Fitting a minibinder to a zinc finger CGNR domain-containing protein

How does a small protein cover a surface that mixes oily patches with charges of both signs? This site, on a zinc finger CGNR domain-containing protein from unclassified Actinomycetota, sets alanines and aromatic rings among acidic side chains and arginines. Burying nonpolar surface is generally rewarding, but a charged group stripped of water needs a new partner.

Target sequence: MSVVAIDPFRYDAGTAWLNFLATLGSRFSPAPVERMPTPARLAEWLAHEGLAPAVPPGEADLAAAYELRAALAHVVFALVEGEPVPVPALDLVQDVAARDRPARLAVIGRGLRAAPVPDPLARLARQAVDHLAGPGPHRLRVCGDADCTMVYLDPYGRRRWCGSGCGVRARVRAHRERGHG

Starting binder, 63 residues: MSRKKFRKKLYIRMLEQYLAELERAFKIRGIDPDDARAKGSNRAVSEYWRAAYKLEERKEKNQ

The predicted pose of the binder on its target:
């Protein structure tokens, strides 16, 4: 019996809606990696983020996820790189966000849990809009490793790369380009 | 590569990936973005063509 390798999700971008962007790995590199190519992988991701709906996502939900992810990535890229905001892409995001309804809780025994989320993509879009509408700087960056390019949160200005691995690769690459090797 | 050259390449790649992600959604939905009816009635198709135009503009500017 052979084991098929699965591209793991990244959950370390700082917030759920940024982790959603990371479901396309290396997104601005020459070789991006689709980490949720099926409705089942979308369902797995949603469950991990506490966004599970009552009815498992189907093909239409996957298509909607790709559309939202693309539009949101476009908006965020423009913000981080200082390009004009793509208003039509922002409109797509905000139209999705407008479908969101307030979070609900279910009573389970003596505790509380999140009720199933009626429209997980609307919730994600709403979280992104709320973040971007908040006071102060957004603190978003694109990882400078050309093979990574992950969009991540740097709230204190101390993260030059999305993780320690990308930082090591960047320093090694820079050393070799200076000819010290 | 200089940071300025890297950023130009990054922007073009961003537009290319944006189009590719929308195309993936269109394939699932059975939408042909070249169909005039889809273009007029589907916001994602309209955005696809706006981004495609911007990509061609940026390529012409750089070459």
């Amino acid at each position: 019996m052979s084991v098929v390798a699965i591209d793991p999700f990244r959950y370390d971008a700082g917030t759920a809606w940024l982790n959603f962007l990371a479901t396309l790995g290396s997104r601005f590199s020459p070789a991006p990696v689709e980490r949720m190519p099926t409705p089942a992988r979308l369902a797995e991701w949603l469950a991990h983020e506490g966004l599970a709906p009552a009815v498992p996502p189907g093909e239409a939900d996957l298509a909607a996820a790709y559309e939202l992810r693309a539009a949101l990535a476009h908006v965020v890229f423009a913000l981080v790189e200082g390009e004009p905001v793509p208003v039509p892409a922002l409109d797509l995001v905000q139209d999705v966000a407008a479908r969101d309804r307030p979070a609900r809780l279910a009573v389970i025994g003596r505790g509380l849990r999140a009720a199933p989320v009626p429209d997980p993509l609307a919730r994600l879009a709403r979280q992104a809009v709320d973040h971007l509408a908040g006071p102060g700087p957004h603190r978003l960056r694109v990882c400078g490793d050309a093979d990574c390019t992950m969009v991540y949160l740097d709230p204190y200005g101390r993260r030059r790369w999305c993780g320690s691995g990308c930082g090591v690769r960047a320093r090694v690459r820079a050393h070799r380009e200076r000819g010290h090797g | 590569m200089s940071r300025k050259k890297f950023r130009k390449k990054l922007y073009i790649r961003m537009l290319e990936q944006y189009l590719a992600e929308l195309e993936r959604a269109f394939k699932i939905r059975g939408i042909d973005p070249d169909d005039a009816r889809a273009k007029g009635s589907n916001r994602a198709v309209s955005e696809y063509w706006r981004a495609a135009y911007k990509l061609e503009e940026r390529k012409e500017k750089n070459q």

Every structure here is predicted, and every verdict on binding is calculated from those models, not measured.

The binder meets the target with its first and third helices. Each trial makes one or more substitutions in the binder and is compared with the best design so far.

1. What happens with asparagine in place of both Leu10 and Gln17? Prediction: The pair is disfavored by the calculation. Leu10 lies against the target's Phe28 and Phe77, whereas Asn10 reaches only Phe77. Asn17 keeps target Pro32 and gains a hydrogen bond to the backbone of target Arg27, but leaves target Leu24. Lost nonpolar contact may outweigh the new bond, though neither substitution is tested alone.

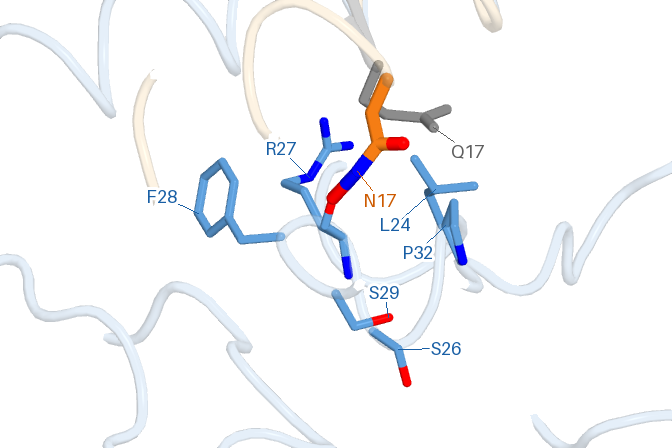
Asparagine (orange) in place of Gln17 (gray), with target residues in blue, including Leu24, Arg27 and Pro32. Dashes in these pictures mark polar contacts in a single prediction; a bond that most other predictions lack is treated as absent in the text.

2. How does arginine in place of Tyr11 fare? Prediction: It is predicted to be helpful and is carried forward. Tyrosine rests on the target's Phe77 and Glu83. Arginine gives up the ring contact but forms a salt bridge with Glu83, suggesting that positive charge suits this acidic edge. Nearby, binder Arg13 gains hydrogen bonds to the backbone of target Phe28 and Ser29.

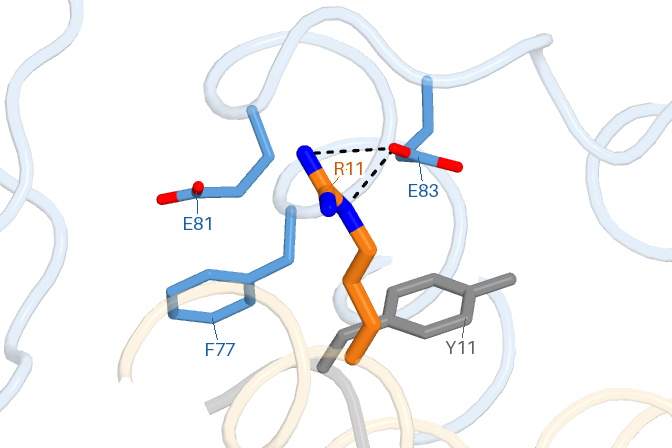
Arginine in place of Tyr11, with target Phe77, Glu81 and Glu83.

3. What does proline in place of Ala44 do? Prediction: The calculation strongly disfavors it. Alanine only grazes the target's Glu67, and proline makes no lasting contact. The binder shifts, however, and its Leu10 loses target Phe28 and Glu81. Proline lacks the backbone hydrogen that helices use for bonding, and in this particular design the cost probably comes through the altered pose.

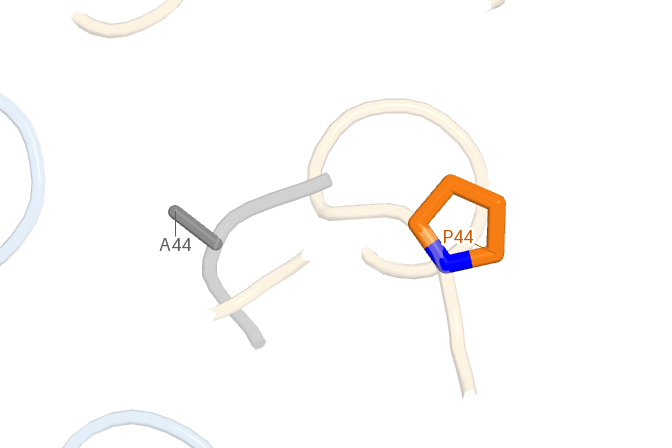
Proline in place of Ala44, with the old binder laid onto the new pose and no target residue near enough to draw.

4. What follows from leucine in place of Met14? Prediction: This substitution is predicted to be harmful. Both side chains touch the target's Phe28 and Phe77, and leucine adds target His74. The contacts do not explain the decline, a reminder that touching more residues need not mean fitting better.

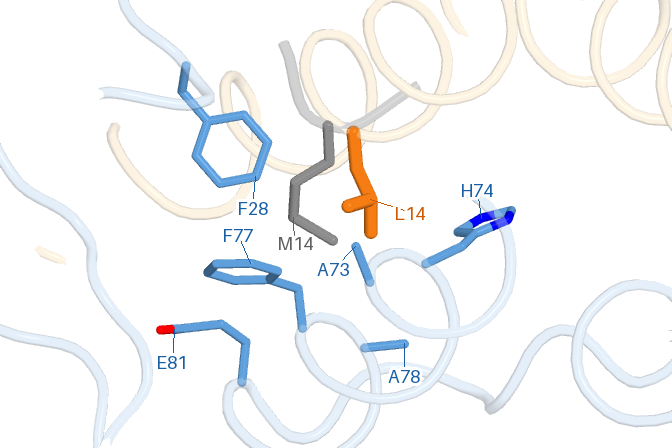
Leucine in place of Met14, with target Phe28, His74 and Phe77.

5. What about phenylalanine in place of Tyr18, with methionine in place of Arg24? Prediction: Together they are strongly disfavored. The ring, now without its hydroxyl, keeps target His74 but trades target Ala70 for Phe28 and Ala73. Met24 keeps target Tyr66 but cannot form arginine's salt bridge with target Glu34. Binder Arg43 also loses its bridge to target Asp95, so the penalty may reflect a wider rearrangement.

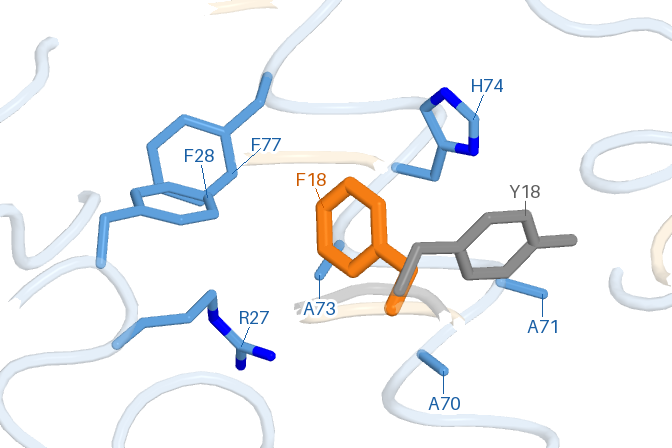
Phenylalanine in place of Tyr18, with target Phe28, Ala70, Ala73 and His74.

6. How does the design respond to threonine in place of Glu21? Prediction: The change is predicted to be very harmful. Glutamate forms salt bridges with the target's Arg27 and Arg69 while touching its Leu24 and Ala70. Short, neutral threonine touches target Tyr66 and Ala70 and pairs with neither arginine, which is the likely cause.

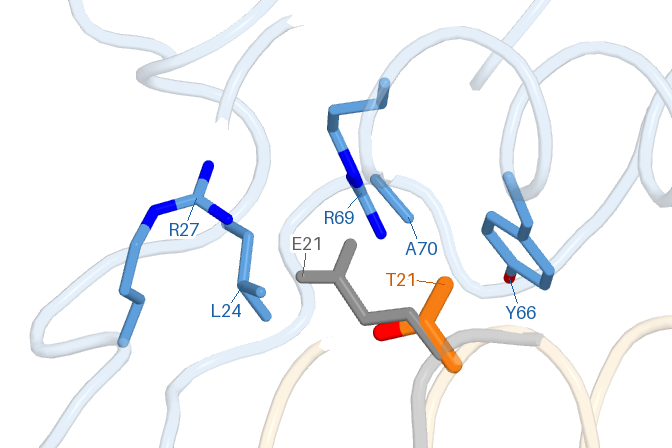
Threonine in place of Glu21, with target Arg27, Tyr66, Arg69 and Ala70.

7. What is the effect of phenylalanine in place of Arg24? Prediction: It is heavily disfavored by the calculation. Arginine lies against target Tyr66 and pairs with target Glu34, but the variant cannot be placed reliably on the target. A rigid ring may sit poorly among these charges, although there are no trustworthy new contacts to support that idea.

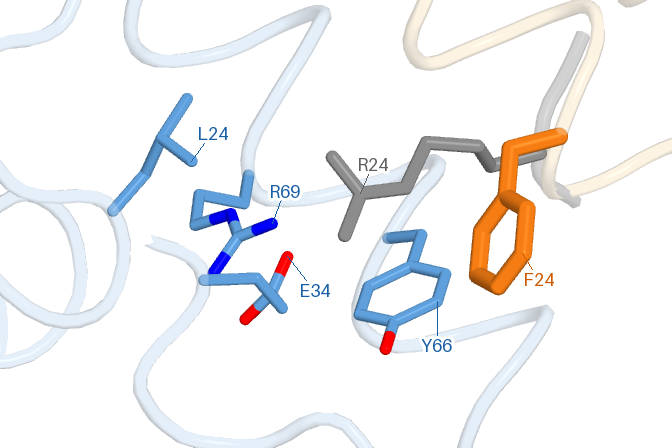
Phenylalanine in place of Arg24, laid onto the earlier design's pose, with target Glu34, Tyr66 and Arg69.

8. What comes of alanine in place of Glu47 and glutamate in place of Tyr53? Prediction: The calculation favors the pair, and both are kept. Glu47 touches the target's Pro88 and Leu92, while alanine retains only Pro88. Position 53 has no persistent contact before or after. Binder Tyr18 newly reaches target Ala89. A small, neutral residue may settle more easily on this nonpolar patch, but the credit cannot be divided between the substitutions.

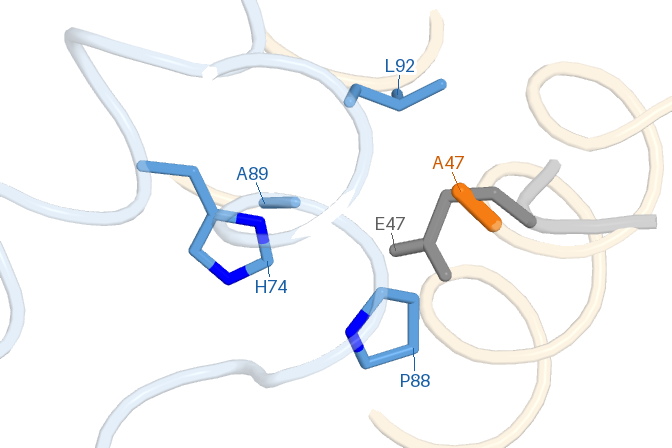
Alanine in place of Glu47, with target Pro88, Ala89 and Leu92.

9. How does glutamine in place of Arg13 compare? Prediction: It is predicted to be harmless but brings no clear gain, so arginine stays. Both lean on target Phe28, and glutamine adds a hydrogen bond to that residue's backbone. Positive charge seems dispensable here.

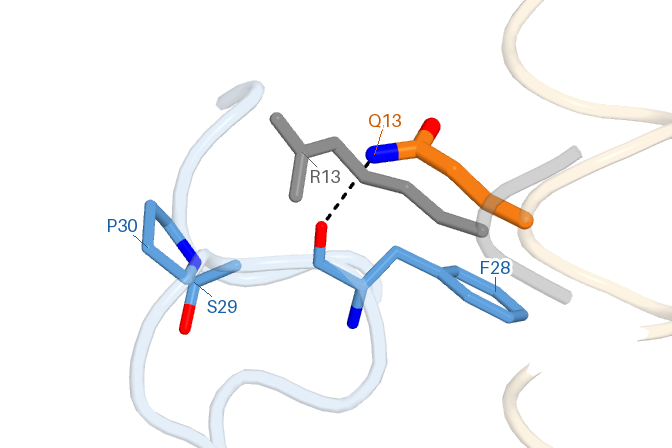
Glutamine in place of Arg13, with target Phe28, Ser29 and Pro30.

10. What if leucine in place of Met14 comes with serine in place of Gln17? Prediction: The combination is disfavored. Leucine again adds target His74 to methionine's contacts. Serine exchanges glutamine's partners, target Leu24 and Arg27, for target Phe28. It may be too short to span this loop, but leucine's earlier showing could account for the result by itself.

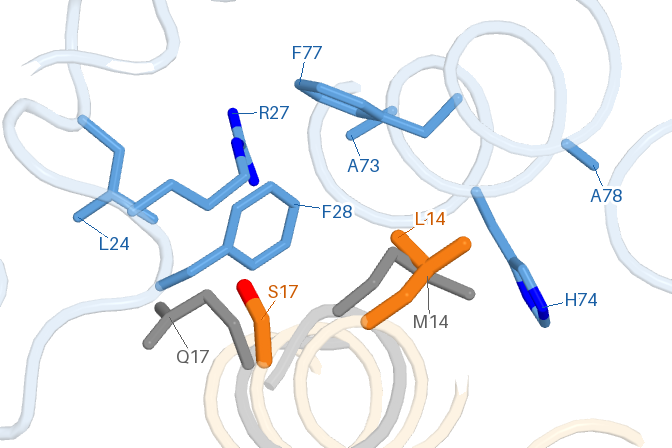
Leucine in place of Met14 and serine in place of Gln17, with target Leu24, Arg27, Phe28, His74 and Phe77.

11. What results from tryptophan in place of Arg13 and asparagine in place of Ile28? Prediction: These are predicted to be very harmful together. Where arginine touches only target Phe28, tryptophan also spreads over the target's Arg27, Ala73, His74 and Phe77, and binder Met14 loses its contact with Phe28. Asn28 abandons isoleucine's whole patch of target Glu59, Leu62, Ala63 and Tyr66. Crowding by the large ring, loss of a nonpolar anchor, or both could be responsible.

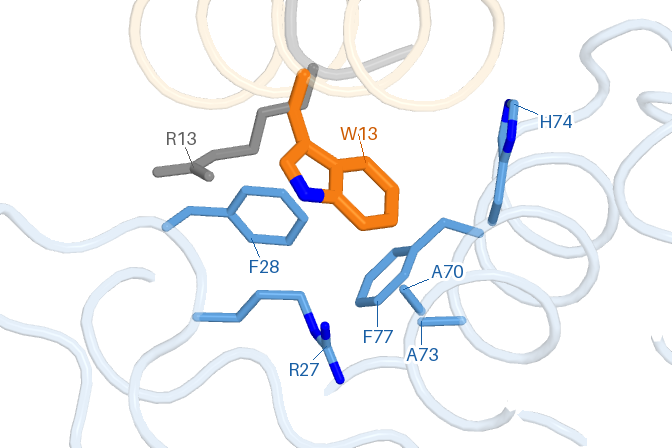
Tryptophan in place of Arg13, with the old binder laid onto the new pose, near target Arg27, Phe28, His74 and Phe77.

12. How do asparagine in place of Met14 and lysine in place of Arg43 fare? Prediction: The pair is predicted to be helpful and joins the best design so far. Asn14 preserves methionine's contacts with target Phe28 and Phe77 and adds a hydrogen bond to target His74. Lys43 keeps the salt bridge to target Asp95 but releases target Asp91 and Leu92, while binder Ala44 settles against target Glu67 and Leu92. Giving histidine a polar partner, which leucine cannot do, plausibly contributes, though neither substitution is isolated.

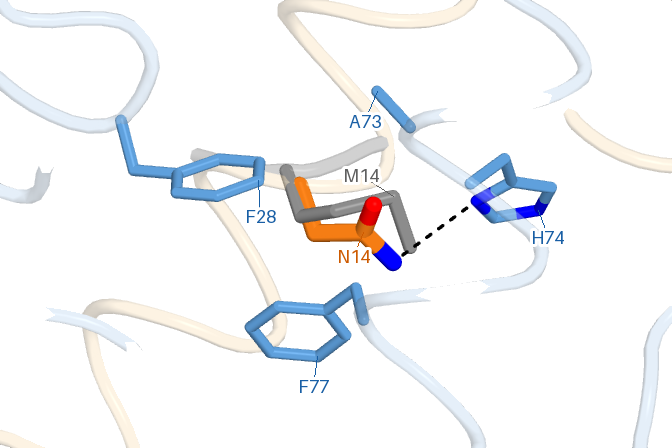
Asparagine in place of Met14, with target Phe28, His74 and Phe77.

13. What happens with histidine in place of Arg7 and isoleucine in place of Leu22? Prediction: The calculation strongly disfavors them. His7 still meets target Glu81, but a hydrogen bond replaces the salt bridge. Ile22 touches target Glu67 and Ala70, just as leucine does. The lost charge pairing may matter, as may isoleucine's branching near the backbone, which suits helices less well.

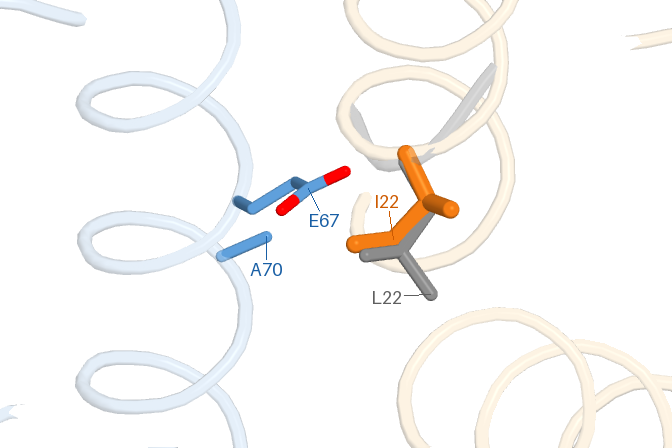
Isoleucine in place of Leu22, with target Glu67 and Ala70.

14. What about phenylalanine in place of Tyr18, with proline in place of Ala44? Prediction: The pair is predicted to be harmless, though it is not adopted. Phe18 keeps the target's Ala70, Ala71, His74 and Ala89, and Pro44 keeps its Glu67 and Leu92. The contrast with trial 3 suggests that proline's cost depends on the surrounding sequence, which here lets the contacts survive.

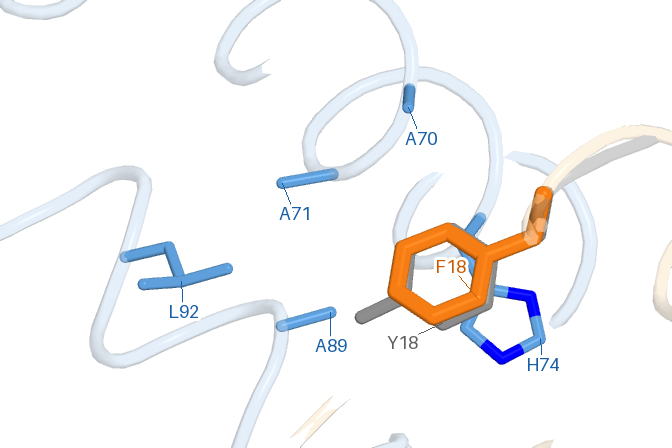
Phenylalanine in place of Tyr18, with target Ala70, Ala71, His74 and Ala89.

15. What do phenylalanine in place of Tyr18 and methionine in place of Arg24 do in this design? Prediction: They are neither favored nor disfavored, and the best design so far stands. The ring retains all of tyrosine's partners. Met24 stays against target Tyr66 but loses the hydrogen bond to it and the salt bridge to target Glu34. The same pair is very harmful in trial 5, so the substitutions adopted since may help hold the interface in place.

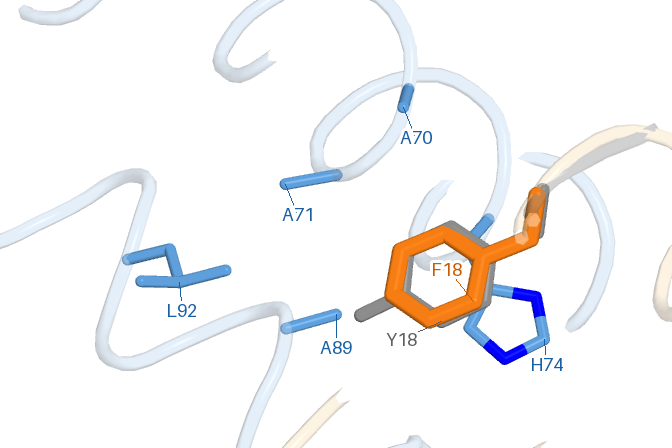
Phenylalanine in place of Tyr18, beside target Ala70, His74, Ala89 and Leu92.

16. What follows from aspartate in place of Gln17 and isoleucine in place of Arg29? Prediction: This combination is predicted to be very harmful. Asp17 gains a salt bridge with target Arg27 and touches target Phe28, but leaves target Leu24 and Pro32. Ile29 loses arginine's bridge to target Glu67 and merely brushes target Ala60 and Ala63. The new charge pair apparently fails to repay the losses, and either position could be to blame.

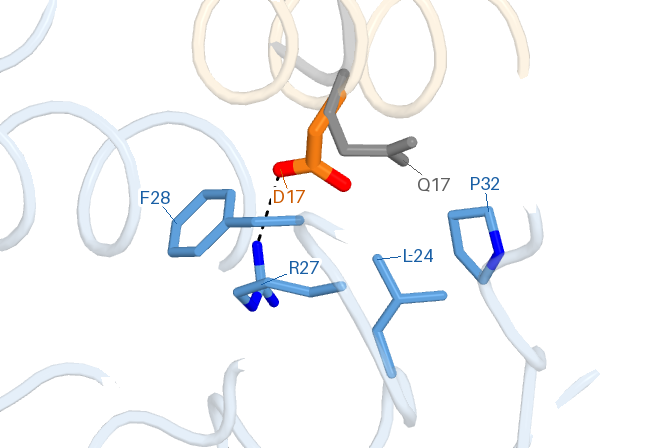
Aspartate in place of Gln17, with target Leu24, Arg27, Phe28 and Pro32.

17. How does the design respond to arginine in place of Glu21 and proline in place of Lys43? Prediction: The two are heavily disfavored. Glu21 pairs with target Arg27 and Arg69, and Lys43 with target Asp95, but the variant yields no dependable model of the complex. Arg21 would probably repel the target's arginines, and proline removes a charge and may strain the third helix.

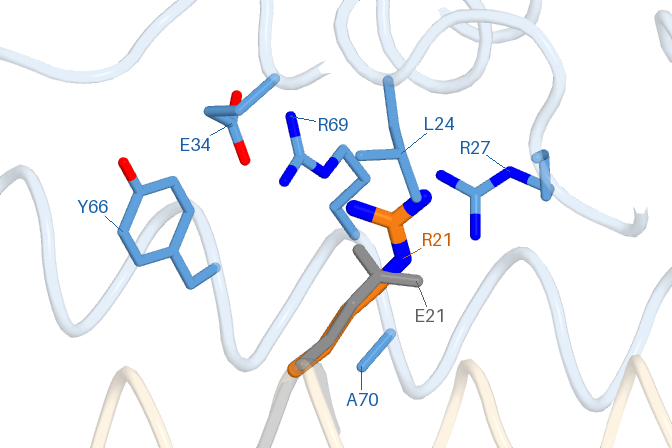
Arginine in place of Glu21, laid onto the earlier design's pose, with target Arg27, Glu34, Tyr66 and Arg69.

The best design overall comes from trial 12, and the calculation favors it greatly over the start. It carries arginine in place of Tyr11, asparagine in place of Met14, lysine in place of Arg43, alanine in place of Glu47 and glutamate in place of Tyr53.

Final sequence: MSRKKFRKKLRIRNLEQYLAELERAFKIRGIDPDDARAKGSNKAVSAYWRAAEKLEERKEKNQ

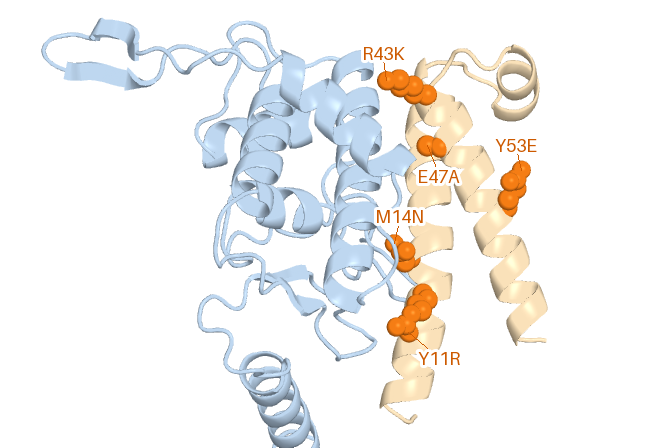
The whole final complex, with the target pale blue, the binder pale orange and the side chains that differ from the start as orange spheres.

The predictions favor a binder whose first helix matches the target's charges. The clearest cases are glutamate at binder position 21, facing target Arg27 and Arg69, and arginine at 11, facing target Glu81 and Glu83. Paired substitutions also suggest keeping binder Arg7 and Arg29, opposite target Glu81 and Glu67.

Between these charges, the favored binder has nonpolar Leu10 on the target's Phe28 and Phe77, an aromatic ring at 18 over target Ala70 and His74, and Ile28 against target Leu62 and Tyr66. Its Asn14 offers a hydrogen bond to target His74, and its Gln17 is long enough to reach target Leu24. On the third helix, it sets a positive residue at 43 against target Asp95 and a small one at 47 against target Pro88. Most of these preferences rest on substitutions made in pairs and are less certain.

The predictions argue against removing the negative charge at binder position 21, against leucine at 14 and against phenylalanine at 24. More tentatively, they discourage shortening residue 17 or making 10 or 28 polar. Proline at 44, and phenylalanine at 18 combined with methionine at 24, are very harmful in one modelled setting and harmless in another, so their tolerance should not be assumed in a new design.